The binder covered a largely helical surface of an HTH marR-type domain-containing protein from Actinomycetes. There, a hydrophobic patch lay beside a methionine-bearing loop, with charged side chains around the rim.

The target's sequence: MATSRDLPQDRLAIGQLLVRLLREFRDDLAAPRTAAGYGDIREPHFQIFGNIRMGGVRLTELAERAQLSLAATSGLVNDLAAMGYVTRRPDPVDGRAKLIELTERGRGLMAVAGDRVADMERRWSELVGRKDFAQMTLTMQRLLDELNPKDSRG

The starting design, a minibinder of 87 residues: DAAAEEKAAELEDELRQLYSQLEKEIEAAKEKGASKEEVRRIFSFFRFLFFMIVQSFGVNNKKSSDIANYYRRRFRDAREEYFREQQ

Backbone model:
């Protein structure tokens, strides 16, 4: 039996690197939410929350933006409403539709997210050096392009 | 190409409205003597909305890119000017 097929011994294999880095990314994005009192939000709630606009959004539009079924989106909105991040009101144009609006608590969560998004890549680049981080992300982008090539000849 | 032009126009309209709403909220905050922290949170909230709007449209041509860059600078400059005045 040849042993030349062994996985790397002095680093994580690529799959484990990806899994752990995704967890670190999610934890980094979530960390200020917990400290600011928004720890009840979980990833699925946050994903639909980011698609709510000023003036409200219809449930059907929210489902479309989030790429979820209407039923799944409605359930997550129920949770957000119970947690106090959104409210529902009848759409004045079409009373059968509901508009989903941010509460003051919802605006606070978005403000925390805005601070974190603006600063995340800078903070991570400082951990390994800006040059190394830039090279890493460019190489990751190139790998994604090669794994999903577009045949633009036709 | 007509579809790309229409999306760019929609992006511009949505960002223009967002910026207009930021201006109204900052003016109201000034009038009521809002704290620096409250105004900072207003800018952070609008930054998140700006990011989400641009992400949802997908910047896929020069016109859309120019529009997004223009408003990114407008939001940044508005924030810098406000806090410069508050020294």

All structures and binding effects described here were predicted by computation, and none was measured.

At the start, the binder's second helix made most of the contacts. Its F45 lay against target M54, L102, R107, M110 and A111, while its F48 sat among target F46, G50, M110, A113 and G114. Binder Q21, F46 and L49 also gathered around target M54. Salt bridges joined binder E25 to target R107 and binder R40 to target D115.

The first step, R40→M, left the modelled interface about as it was. The neutral methionine lost the salt bridge to target D115 and found no lasting partner, while binder E14 gained a bridge to target R65. The bridge from position 40 therefore seemed dispensable, though the new pairing may have offset its loss. The starting design remained the current lead.

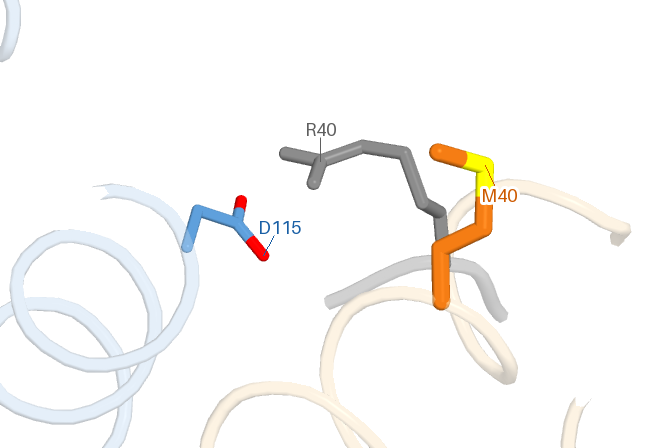
R40→M is shown near target D115, with the old side chain in gray, the new one in orange and the target residue in blue. Only one of the repeated predictions is pictured each time, with dashes for its possible hydrogen bonds; some don't hold up in repeat predictions, and the text doesn't count them.

With E25→P, in the first helix, the modelled interface deteriorated sharply. The glutamate had paired with target R107, and the variant could no longer be placed reliably on the target. Proline removes the charge and also disrupts helical hydrogen bonding, so either effect could have been responsible.

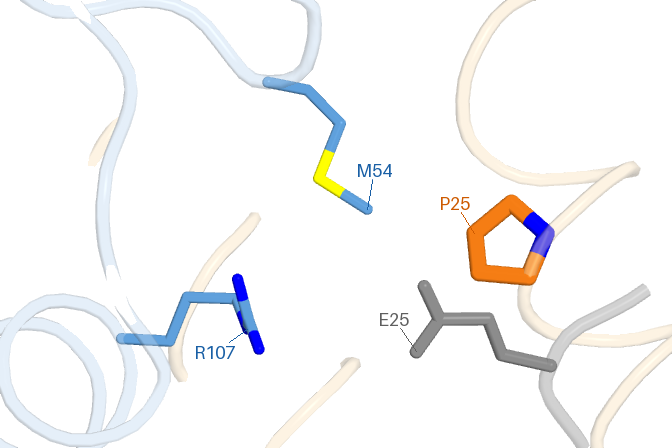
E25→P is shown with target M54 and R107.

Next came F48→E, and the modelled interface deteriorated badly. The ring had rested in the patch around target F46 and M110, and with glutamate there was no trustworthy binding arrangement. Burying a carboxylate among those nonpolar groups probably cost too much.

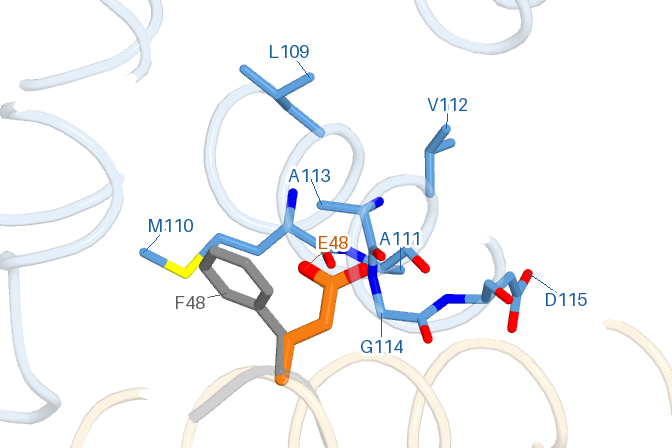
F48→E, overlaid on the earlier pose, is shown against target residues L109 through D115.

A step combining E14→D, E25→S, R40→L and F51→E also brought a large deterioration in the modelled interface. Binder E14 had no regular partner in the current lead, but E25 and R40 had bridged to target R107 and D115, and F51 had leaned on target V117. The variant's position was uncertain. Removing both bridges while charging a hydrophobic contact may have been too much, but no single swap could be blamed.

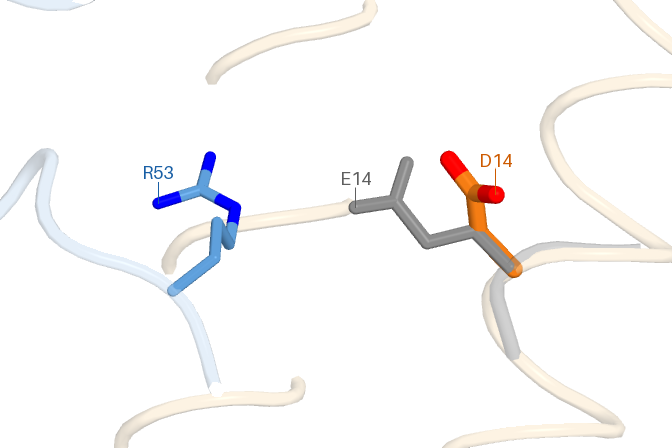
E14→D, overlaid on the earlier pose, is shown near target R53.

When R41→K, S44→G, M52→L and E80→D went in together, the modelled interface deteriorated steeply, leaving no dependable pose. Binder S44 had sat against target A111 and hydrogen-bonded to D115, and binder M52 had covered target G50. The binder's R41 only grazed the target, and its E80 made no sustained contact. That made positions 44 and 52 the likelier culprits, although this step could not separate them.

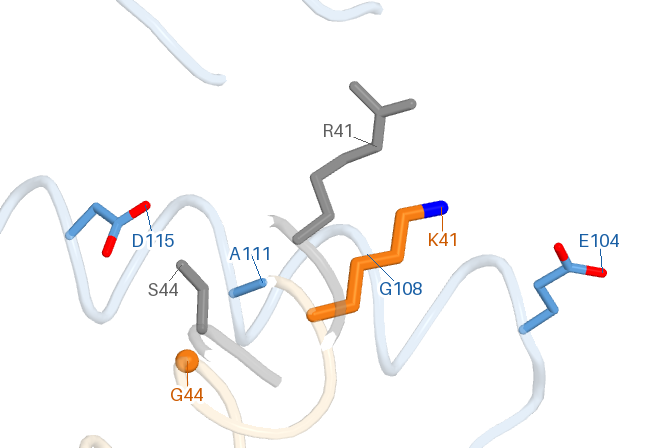
S44→G and R41→K are shown with target E104, G108, A111 and D115.

R47→L alone made the modelled interface deteriorate severely. The arginine had lain against target A118, and the leucine variant had no well-defined place on the target. Perhaps the site needed arginine's reach or its charge near target D115, but the modest original contact did not explain so large an effect.

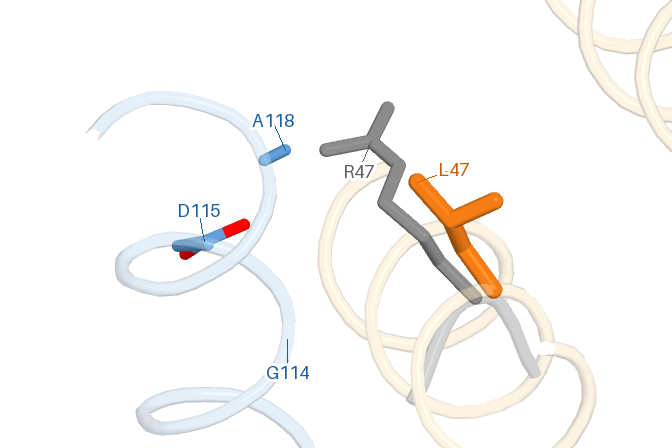
R47→L, overlaid on the earlier pose, is shown with target G114, D115 and A118.

After E25→F, the modelled interface again deteriorated greatly. A ring could not reproduce the salt bridge to target R107, and no convincing complex emerged. Since phenylalanine suits a helix far better than proline does, the two results together suggested that the glutamate itself mattered.

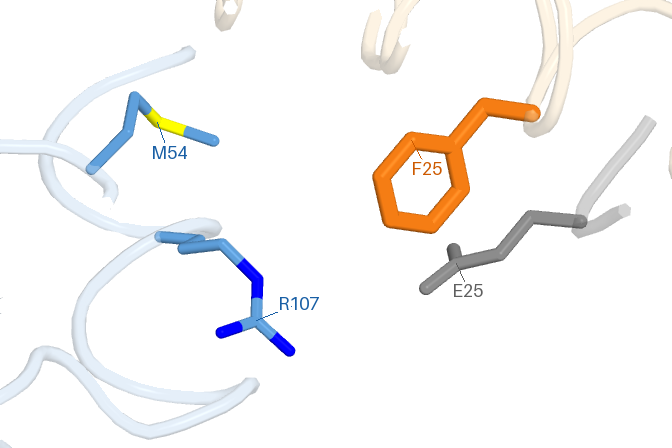
E25→F is shown beside target M54 and R107.

With Q55→E, in the second helix, the modelled interface improved, and the variant became the current lead. Neither side chain made a persistent contact with the target. The gains appeared elsewhere: binder E14 bridged to target R65, binder R47 reached target V117, and binder F51 met target F25. The added charge may have shifted how the binder sat, but any such effect was indirect.

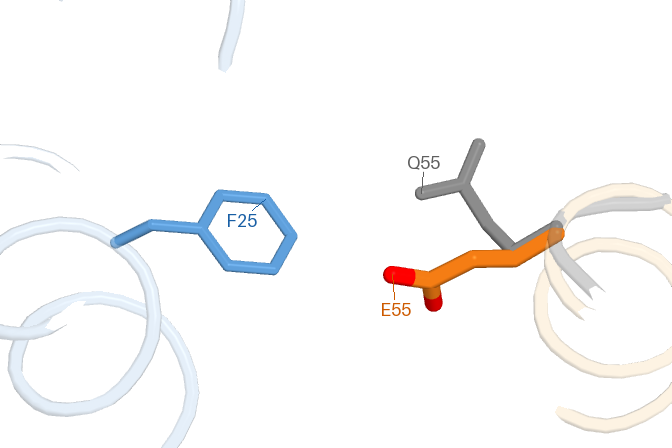
Q55→E is shown near target F25, with the old binder overlaid on the new pose.

The swaps E25→W, I53→W, S56→D and N61→Y together caused the modelled interface to deteriorate sharply. Binder I53 had rested on target R53, which binder S56 only brushed, and binder N61 had skimmed target D151 and S152. The variant could not be positioned with any certainty. Losing the bridge from E25 to target R107 fitted the earlier results, though the bulky rings could also have interfered.

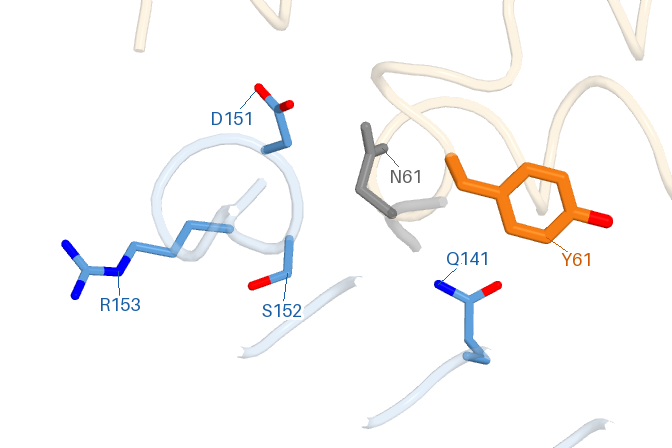
N61→Y, overlaid on the earlier pose, is shown with target Q141, D151, S152 and R153.

K62→R, in the third helix, left the modelled interface essentially unchanged. Lysine had no steady partner, and arginine made only glancing contact with target D151, while binder R47 slipped off target V117. Keeping the same charge at the periphery apparently mattered little, and the current lead stayed as it was.

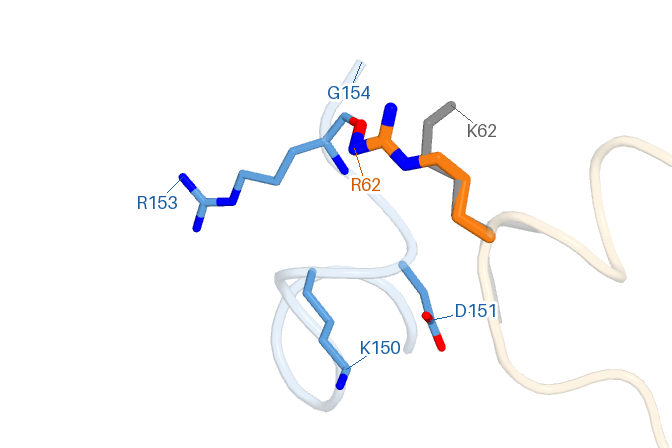
K62→R is shown with target K150, D151, R153 and G154, with the old binder overlaid on the new pose.

Following Q21→I, the modelled interface deteriorated drastically. Glutamine had lain against target M54, and the isoleucine variant gave no reliable pose. Added hydrophobicity was evidently not enough beside that methionine. A shorter, β-branched side chain may have had the wrong shape, or the site may have needed a polar tip.

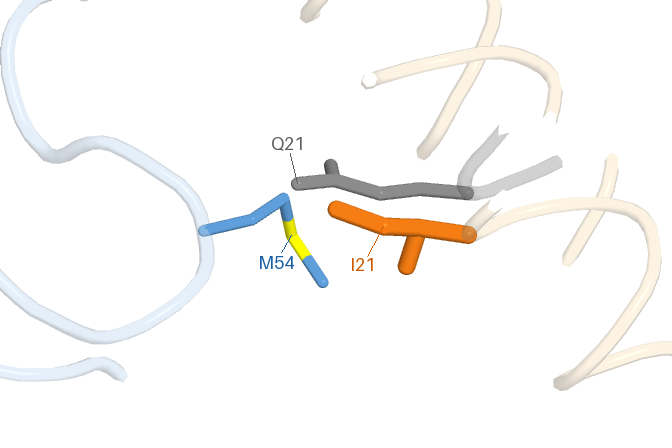
Q21→I is shown next to target M54.

The step with S44→K, F46→S, F48→I and N61→D produced a severe deterioration of the modelled interface, and the binder's placement became unclear. It put a long lysine where serine had fitted against target A111 and D115, took a ring away from target M54, and shortened the side chain facing target M110. It also put an acid near target D151. Any of these could have contributed.

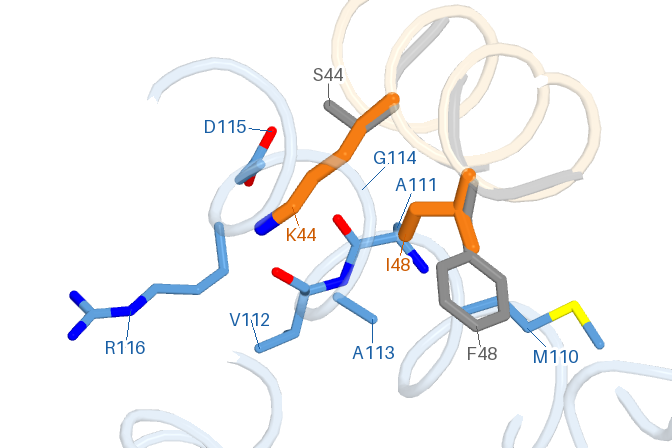
F48→I and S44→K, overlaid on the earlier pose, are shown against target residues M110 through R116.

The step with D1→S, Q21→Y, F48→M and K62→R improved the modelled interface, and all four swaps passed into the current lead. Binder M48 kept the contacts with target F46, M110 and A113, gave up G50, and reached L29 and G114, while binder M52 gained target M110. Binder Y21 took over glutamine's place against target M54. The binder's S1 only grazed target S152, and its R62 had no lasting contact. A flexible methionine adapting to the patch and a broad ring against the loop were plausible explanations, but neither swap was tested alone.

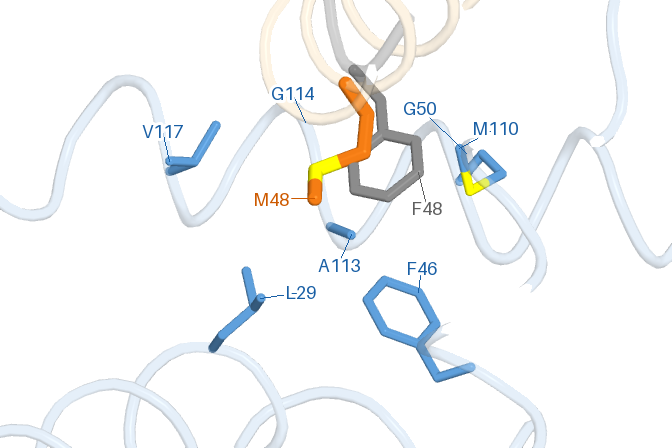
F48→M is shown among target L29, F46, G50, M110, A113, G114 and V117.

S44→G was then tried by itself, and the modelled interface deteriorated heavily. Serine's packing against target A111 and its hydrogen bond to D115 gave way to faint contacts along that helix. Binder R41 moved onto target A111, binder R47 replaced R40 as the partner of target D115, and binder F51 lost target F25. The serine probably helped seat one helix against the other, and glycine may also have loosened the binder's helix. This fitted the earlier combined step containing the same swap.

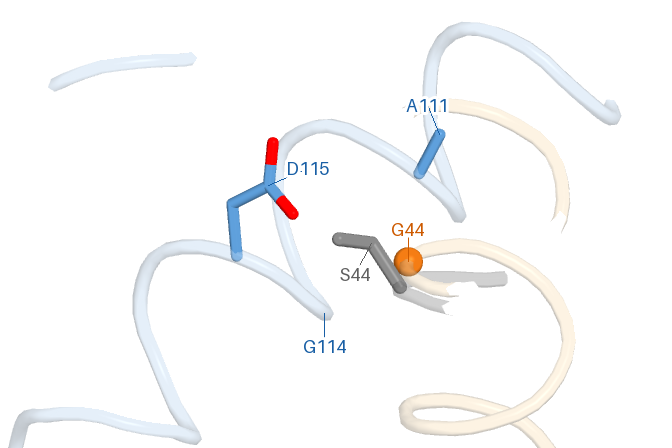
S44→G is shown with target A111, G114 and D115.

Q17→E, in the first helix, improved the modelled interface and was carried forward. Neither glutamine nor glutamate held a consistent contact with the target in this comparison, so the contacts did not explain the gain. Longer-range attraction to the target's arginines was one possibility.

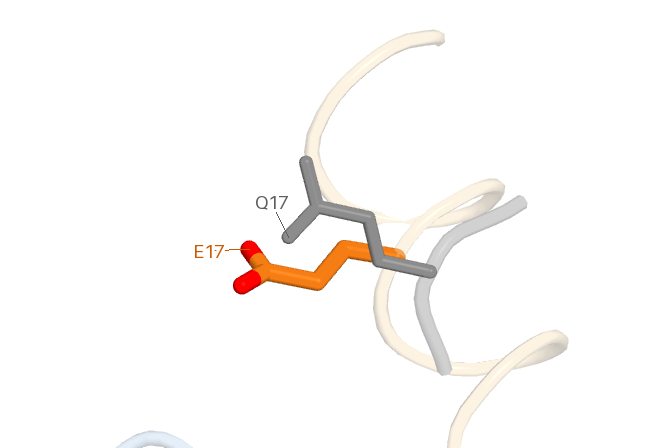
Q17→E is shown with no target residue close enough to be drawn.

With L49→K, the modelled interface improved, giving a new current lead. Leucine had touched target M54 and M110. Lysine kept the M110 contact and hydrogen-bonded to the backbone of target F49 and I52. Binder L18 came against target M54, while binder Y21 lost a hydrogen bond to that residue's backbone. Lysine probably suited the site because its hydrocarbon stem preserved some packing while its amino group reached carbonyl oxygens that leucine could not satisfy.

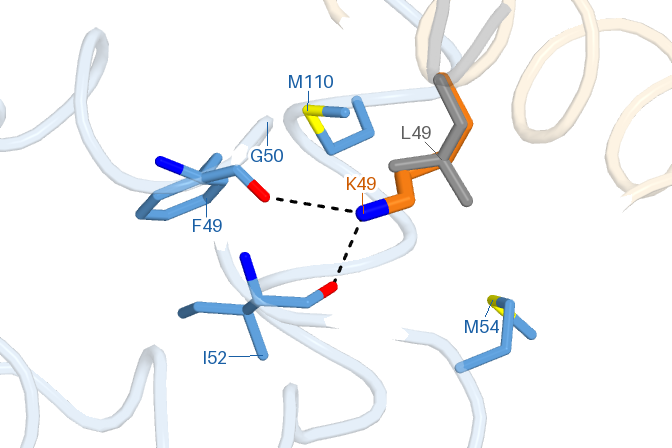
L49→K is shown with target F49, G50, I52, M54 and M110.

That design was the best of the run, with a confidently modelled interface that had improved greatly over the start. It carried D1→S, Q17→E, Q21→Y, F48→M, L49→K, Q55→E and K62→R. In its predicted complex, binder E17 bridged to target R53 and binder R62 hydrogen-bonded to the backbone of target S152, although neither contact had been evident when those swaps went in.

The final sequence: SAAAEEKAAELEDELRELYSYLEKEIEAAKEKGASKEEVRRIFSFFRMKFFMIVESFGVNNRKSSDIANYYRRRFRDAREEYFREQQ

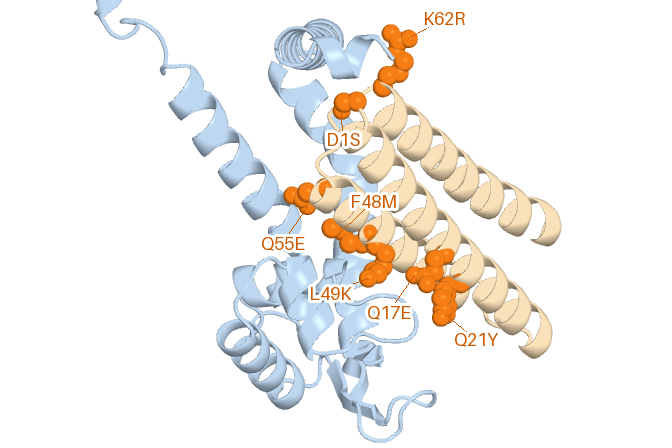
The whole final complex is shown with the target in pale blue, the binder in pale orange and the side chains that differ from the start as orange spheres.

Taken together, the predictions favored a binder whose second helix laid hydrophobic side chains at 45, 48, 51 and 52 across the surface around target F46, M110 and V117, with binder L18, Y21, F45 and F46 enclosing target M54. Binder position 48 accepted phenylalanine or methionine, and position 21 glutamine or tyrosine. The favored polar groups were a serine at 44 for target D115, a glutamate at 25 for target R107, and a lysine at 49 reaching the target's backbone. Arginine was preferred to leucine at 47, and glutamates at 17 and 55 helped for less clear reasons, whereas 40 and 62 tolerated some change. The predictions argued against an acid at 48, glycine at 44, isoleucine at 21, and giving up the glutamate at 25.